An antibody Fv against the oxoglutarate dehydrogenase inhibitor of Tetrasphaera australiensis

The surface our antibody covers on this oxoglutarate dehydrogenase inhibitor takes in a short helix, several strands and neighboring loops, where hydrophobic side chains lie among charged ones. All structures and outcomes here are computed predictions, untested by experiment.

Here is the target: MAPADRPWLEIDGDRYPLIGPTTVLGRDTGASIILDDANISRRHCEIRVTADGPHLVARIKDLGSTNGTWVNGGRADSLLLKTGDRITIGQTALIFHAGRR

Here is the starting Fv, our first lead: VH: DVQLQESGPSLVKPSQTLSLTCSVTGDSITSGRLSWIRKFPGNRLEYMGYVLKSGVLMYNPSLKSRISITRDTSKNQYYLDLNSVTTEDTATYYCANRKDAYWGQGTLVTVSA VL: DIVLTQSPATLSVTPGNSVSLSCRASQSVLKYLHWYQQKSHESPRLLIKYASQSISGIPSRFSGSGSGTDFTLSINSVETEDFGMYFCQQSFVFPFTFGGGTKLEIK

The two are predicted to dock like this:
Amino acid sequence: MAPADRPWLEIDGDRYPLIGPTTVLGRDTGASIILDDANISRRHCEIRVTADGPHLVARIKDLGSTNGTWVNGGRADSLLLKTGDRITIGQTALIFHAGRR
Amino acid sequence: DVQLQESGPSLVKPSQTLSLTCSVTGDSITSGRLSWIRKFPGNRLEYMGYVLKSGVLMYNPSLKSRISITRDTSKNQYYLDLNSVTTEDTATYYCANRKDAYWGQGTLVTVSA
Amino acid sequence: DIVLTQSPATLSVTPGNSVSLSCRASQSVLKYLHWYQQKSHESPRLLIKYASQSISGIPSRFSGSGSGTDFTLSINSVETEDFGMYFCQQSFVFPFTFGGGTKLEIK
């Protein structure tokens, strides 16, 4: 799958494509997206991208975070993401965009 | 007028930590992306990493275990630490802001025994 | 990592003539391609962002075109102040990468 077709996160107006099958968000330097925010756990949440027929779908899963993973203002343990979903962890907000296909 | 200025040592010994400061005037460091980029002898540019307004950090995988980018908003400064340097880290180091629209003058750092 | 290949490596031009500089990406970067000028002993100067968007304060003789993998920086009626290095940079997939540069020199 070309990077142009994959789901991506909007972070402060910048584009972060979800290239691997799993993207970990957290404060730990081993995370895929590292966040300098004391209110974020070392491994806070992950986004898994899988195929569903001709489409890619993304599921966010909280990894036992202290302060929770929030989607559109609601606490999420595991949730299928849709374009425009606003993800909040700690003080950081991200917007999910589904790819083409 | 936005101005960025790199400061720090011009000579660092192998195995030490390279520490640089970017001082920003005419703009707030909280207004956008803050980057470190270096230019090796021979005109090869390497994007080292950045920090977003939100605090999201992106480090070049080639440097991930050695690089740290931090900020001090009260001083309107941000910093580069590069651990365990070798002579291959000899380069001119630039800081940049506003998605790399404005760059500092650059500071040459030589790593040698 | 996305490789950007710039050609030619060196371009000699008589002032007043027009030139085109090429940047080719190893995979599509859509329009996330930017052009910089760097003269001796100076920092890089952003000329064009997102393939073709102009930058305030940059002379209108500089223009950019392309999308996907093939990009061009055009300089209409080159002036003596234009000599130096030109780099393309992609911001589509991190780590962001730069081309190897084209040296523009006066013939």

Binder residues are marked HC or LC, for heavy or light chain, and unmarked residues are the target's. Numbering runs sequentially along each chain.

We begin with HC Lys99 to Pro plus LC Phe92 to Leu, which I read as a predicted loss for binding. HC Lys99, in CDR-H3, forms a salt bridge with target Asp14, while LC Phe92, in CDR-L3, rests against Pro3, Ala4 and Arg15. Proline cannot supply that charge, but the variant has no reliable pose, and this trial cannot separate the changes.

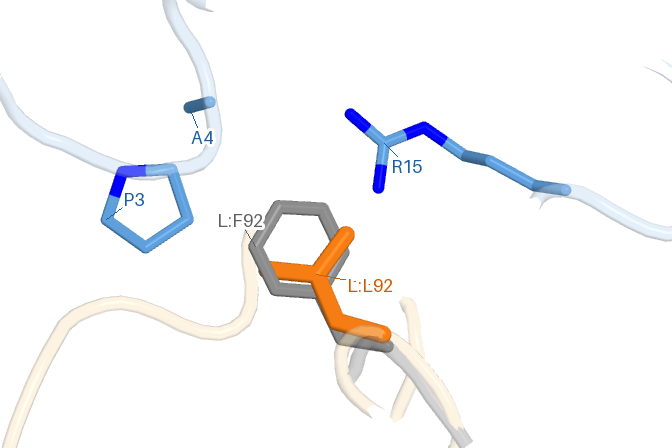
LC Phe92 to Leu, overlaid on the earlier pose near target Pro3, Ala4 and Arg15, with the old side chain gray, the new orange and the target blue. In every panel, a dashed line is a polar contact in that particular model; the discussion ignores those that don't recur across predictions.

Putting HC Ser54 to Gly into the current lead greatly loosens its predicted grip. This CDR-H2 serine hydrogen-bonds to target Asp12 through both side chain and backbone. Glycine removes the hydroxyl and adds flexibility, which may be why no dependable pose emerges.

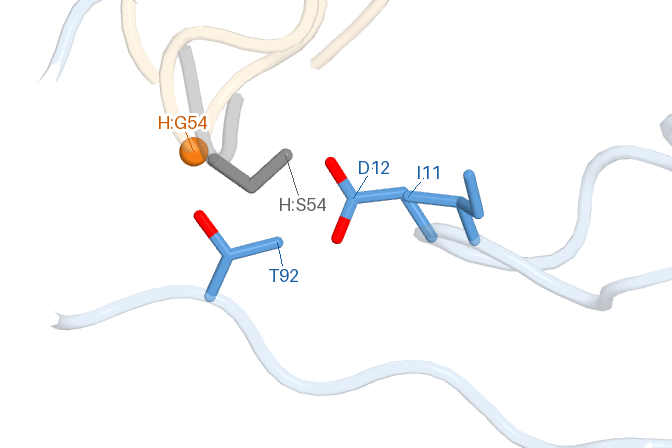
HC Ser54 to Gly, beside target Ile11, Asp12 and Thr92.

Together, HC Leu52 to Asn and HC Leu57 to Asp are predicted to be detrimental. In the same loop, HC Leu52 touches target Ile11 and Asp12, while HC Leu57 lies against Ile34 and hydrogen-bonds with its backbone. The new pose is uncertain; polar groups plausibly suit these isoleucines poorly.

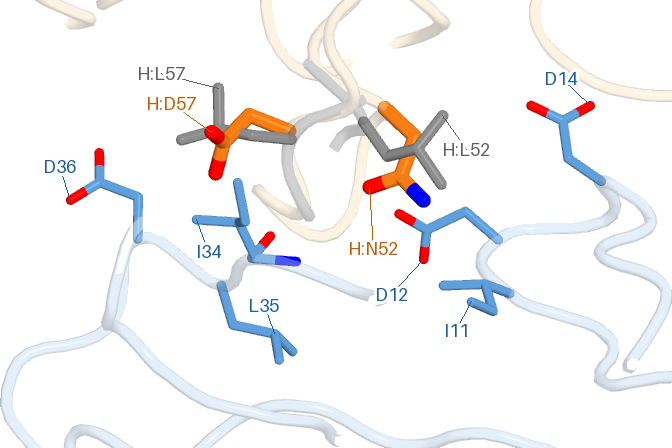
HC Leu52 to Asn and HC Leu57 to Asp, overlaid on the earlier pose near target Ile11, Asp12 and Ile34.

HC Leu52 to Tyr renders the modelled binder far less sticky. No convincing pose remains, and I suspect the space beside target Ile11 and Asp12 is too tight for a ring.

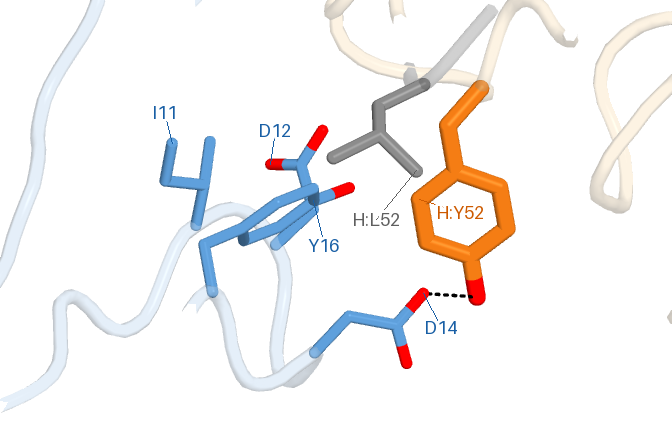
HC Leu52 to Tyr, with target Ile11, Asp12, Asp14 and Tyr16.

LC Phe92 to Leu, now alone, is a predicted gain and becomes the current lead. The side chain keeps target Ala4 and picks up Pro17, with Pro3 and Arg15 less engaged. A smaller, branched group may fit better between helix and strand. This also implicates HC Pro99 in the first trial's loss.

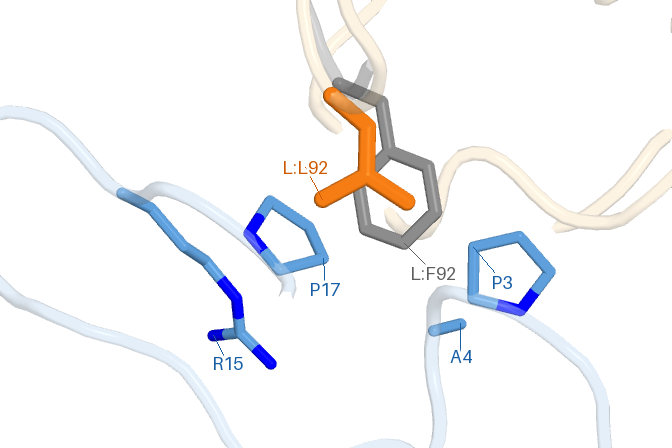
LC Phe92 to Leu, among target Pro3, Ala4, Arg15 and Pro17.

Adding LC Val93 to Pro leaves the predicted grip about the same, so we keep valine. Either small nonpolar residue in CDR-L3 touches target Pro3. LC Leu92 gains contact with Pro3 as LC Gln27 loses it, apparently an even trade.

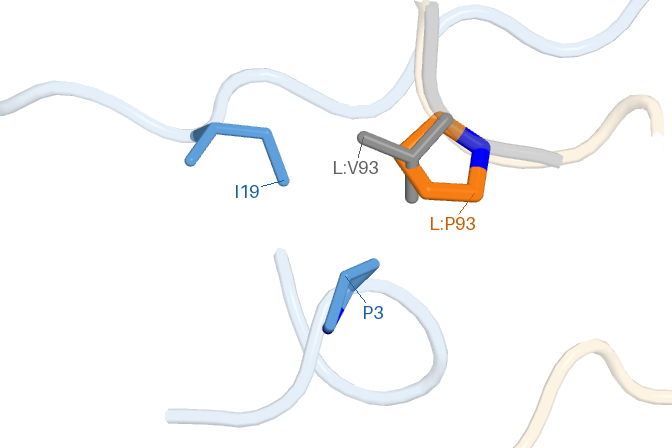
LC Val93 to Pro, near target Pro3 and Ile19.

HC Ser54 to Gly with HC Tyr59 to Ser is predicted to be strongly detrimental. The pair removes the hydroxyl facing target Asp12 and a CDR-H2 ring lying against Ile34, and the pose becomes unreliable. Glycine was already costly alone, so the tyrosine's value stays unknown.

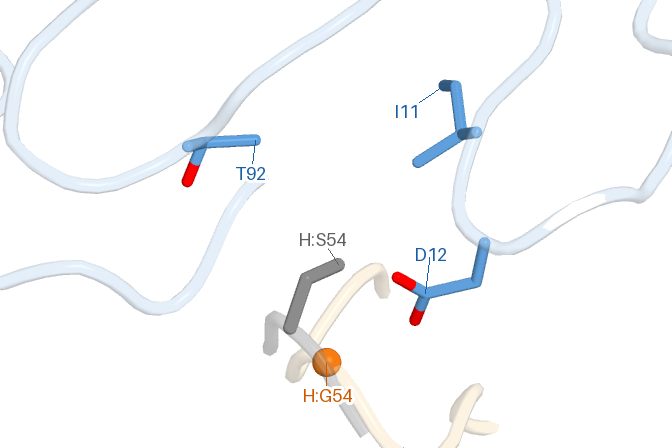
HC Ser54 to Gly, shown with target Ile11, Asp12 and Thr92.

With HC Ser54 to Asp, the binder is computed to be much less sticky. A negative charge replaces serine's hydrogen-bond donor beside target Asp12. Repulsion is a reasonable guess, though there is no trustworthy pose to check.

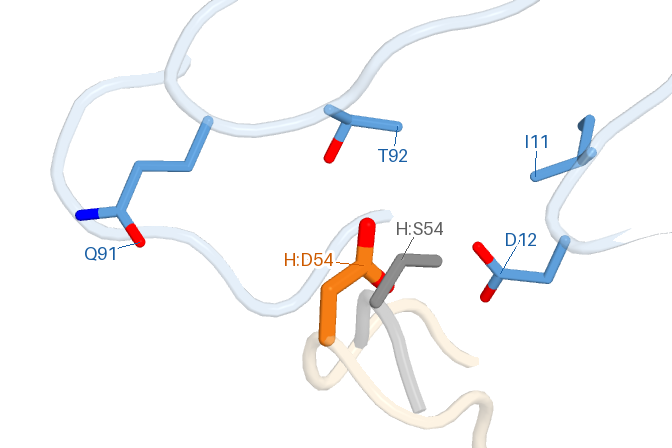
HC Ser54 to Asp, overlaid on the earlier pose near target Asp12, Gln91 and Thr92.

HC Gly55 to Leu comes out as a predicted gain and joins the current lead. This CDR-H2 position keeps its backbone hydrogen bond with target Asp36 and now lays a side chain against that residue too. The added surface probably helps.

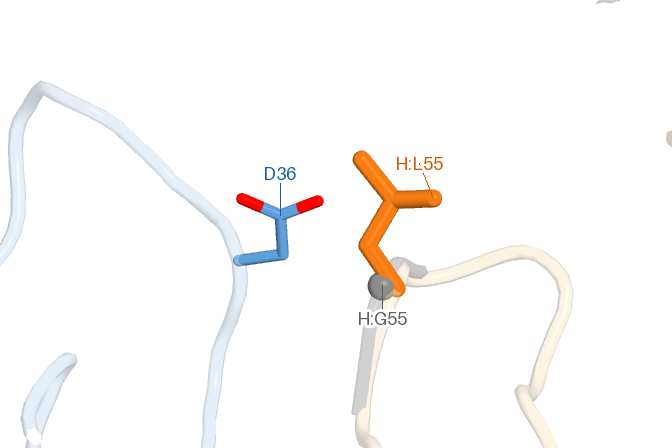
HC Gly55 to Leu, next to target Asp36.

Reverting LC Leu92 to Phe sharply weakens the predicted hold. In the current lead, leucine reaches target Ala4, Arg15 and Pro17; the ring swaps Pro17 for Pro3. Again, the leucine's fit against Pro17 seems to matter.

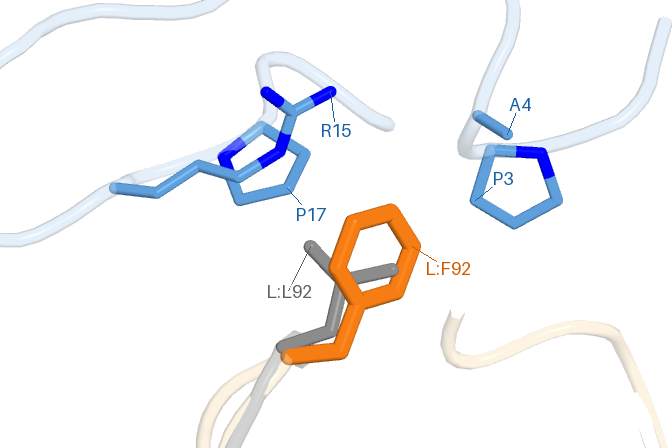
LC Leu92 to Phe, among target Pro3, Ala4, Arg15 and Pro17.

HC Leu55 to His is expected to be roughly neutral, and leucine stays. Histidine preserves both the backbone bond and the packing with target Asp36, suggesting that covering this spot matters more than the exact chemistry.

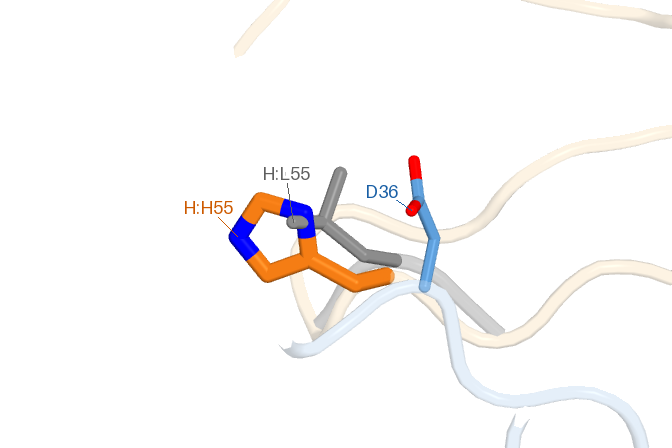
HC Leu55 to His, next to target Asp36.

HC Leu57 to Val and LC Leu30 to Val make the modelled binder less sticky. HC Val57 keeps the backbone bond to target Ile34 but loses the side-chain contact, while LC Val30, in CDR-L1, still touches Ala4. HC Ser54 gains a backbone hydrogen bond to Thr92. The shortened reach toward Ile34 is my suspect, though neither change is isolated.

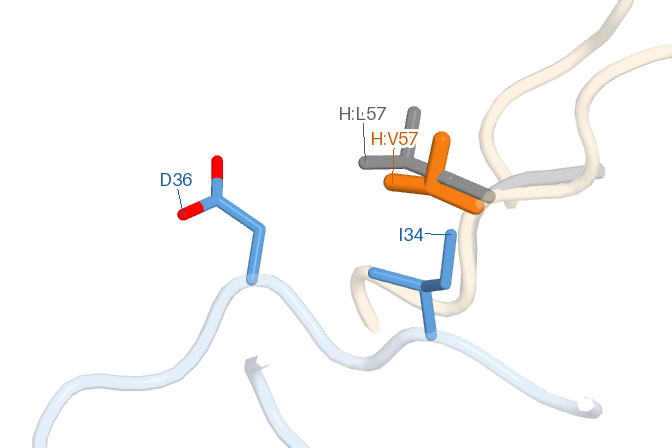
HC Leu57 to Val, near target Ile34 and Asp36.

LC Val93 to Pro, tried on the current lead, is a predicted non-event and is set aside. Proline retains valine's contact with target Pro3, which LC Leu92 now touches too, and HC Tyr50 gains a hydrogen bond and packing with Tyr16. The contacts don't explain why these additions bring nothing.

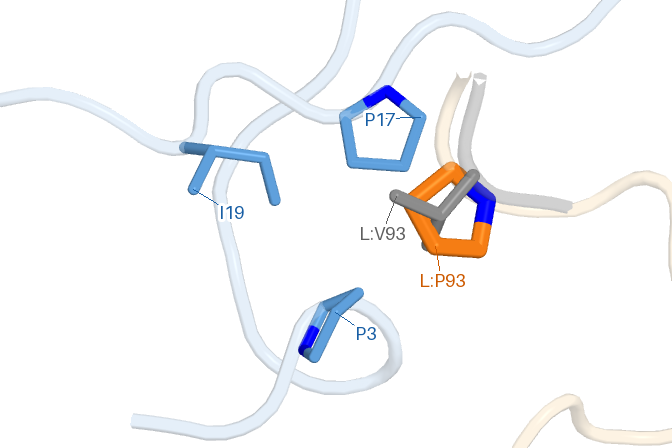
LC Val93 to Pro, with target Pro3, Pro17 and Ile19.

Introducing HC Leu52 to Ala and HC Leu55 to Gly tightens the predicted grip, and both are carried forward. HC Ala52 leaves target Ile11 and Asp12 and only grazes Asp14 and Tyr16; HC Gly55 keeps just its backbone bond to Asp36. HC Arg33 loses its salt bridge to Asp14, and HC Ser54 its hydrogen bonds to Asp12, but HC Val56 gains Tyr16 and Ile33. Perhaps alanine lets the loop settle onto this hydrophobic patch. Glycine did worse than leucine earlier, which points to the alanine without proving it.

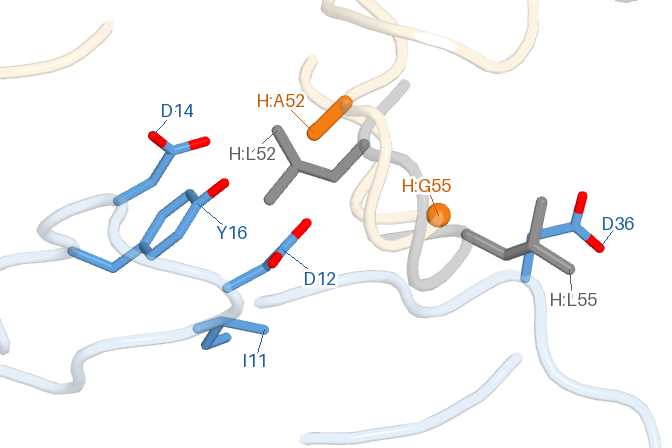
HC Leu52 to Ala and HC Leu55 to Gly, with target Ile11, Asp12, Tyr16 and Asp36.

Applied to this binder, HC Ser31 to Lys and HC Val56 to Ile are predicted to hurt. HC position 31, in CDR-H1, makes no lasting target contact either way. HC Ile56 keeps valine's contacts with target Ile11, Tyr16 and Ile33 and adds Leu35. Crowding is possible, but the contacts leave this loss unexplained.

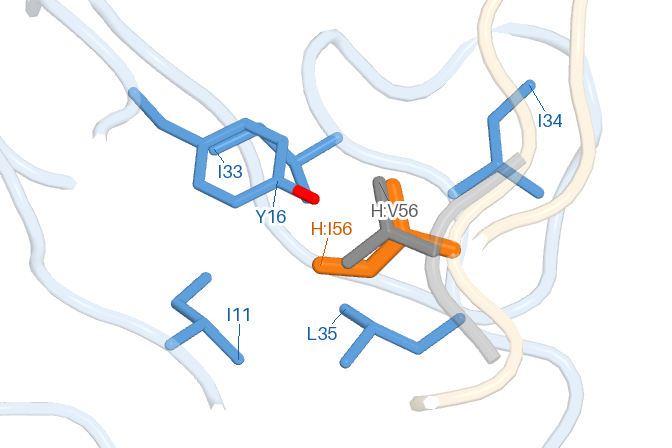
HC Val56 to Ile, among target Ile11, Tyr16, Ile33 and Leu35.

HC Lys53 to Arg with HC Gly55 to Leu renders the modelled binder stickier, and both enter the current lead. The CDR-H2 lysine hardly reaches target Asp12, whereas arginine forms a salt bridge with it. HC Leu55 keeps the backbone bond to Asp36, and HC Val56 now reaches Leu35. The charge pairing plausibly helps, but leucine helped earlier too, so the credit cannot be divided.

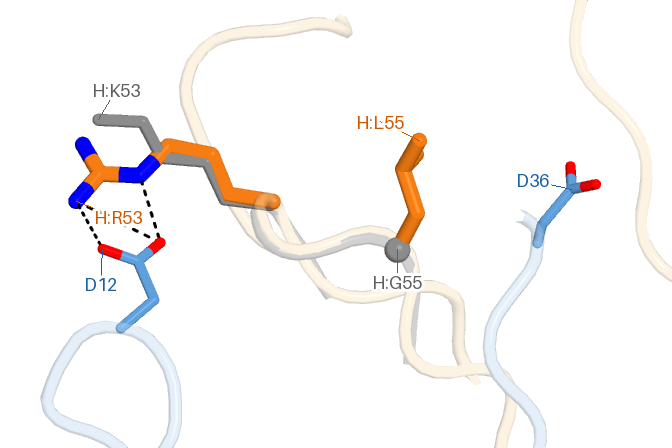
HC Lys53 to Arg and HC Gly55 to Leu, with target Asp12 and Asp36.

That design is the best overall, with a confidently modelled interface and predicted binding far better than the start. It carries HC Ala52, HC Arg53, HC Leu55 and LC Leu92.

Here is its sequence: VH: DVQLQESGPSLVKPSQTLSLTCSVTGDSITSGRLSWIRKFPGNRLEYMGYVARSLVLMYNPSLKSRISITRDTSKNQYYLDLNSVTTEDTATYYCANRKDAYWGQGTLVTVSA VL: DIVLTQSPATLSVTPGNSVSLSCRASQSVLKYLHWYQQKSHESPRLLIKYASQSISGIPSRFSGSGSGTDFTLSINSVETEDFGMYFCQQSLVFPFTFGGGTKLEIK

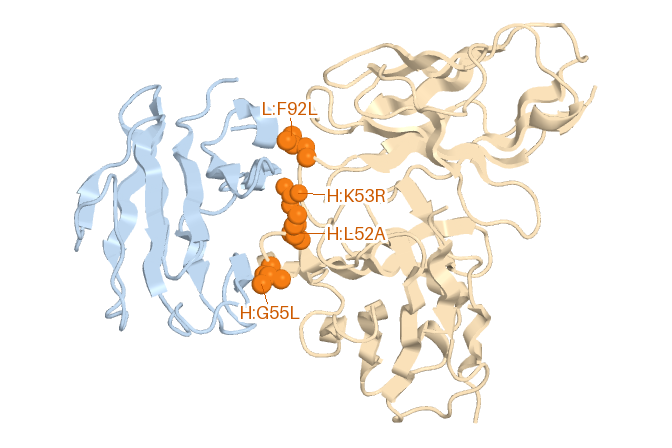
The final complex, target pale blue and binder pale orange, with side chains that differ from the start as orange spheres.

So what does this target want? The predictions favor a CDR-H2 that hydrogen-bonds to the backbone of target Ile34 and Asp36, with leucine at HC 57, leucine or histidine at HC 55, and a compact HC Val56 against Ile11, Tyr16, Ile33 and Leu35. They favor a small residue at HC 52, serine at HC 54, and positive charges facing the acids, HC Arg53 at Asp12 and HC Lys99 at Asp14. In the light chain, they favor LC Leu92 against Ala4, Arg15 and Pro17, with valine or proline at LC 93 against Pro3.

They argue against tyrosine at HC 52, phenylalanine at LC 92, and glycine or aspartate at HC 54. More tentatively, from paired changes, avoid proline at HC 99 and a shorter or charged side chain at HC 57.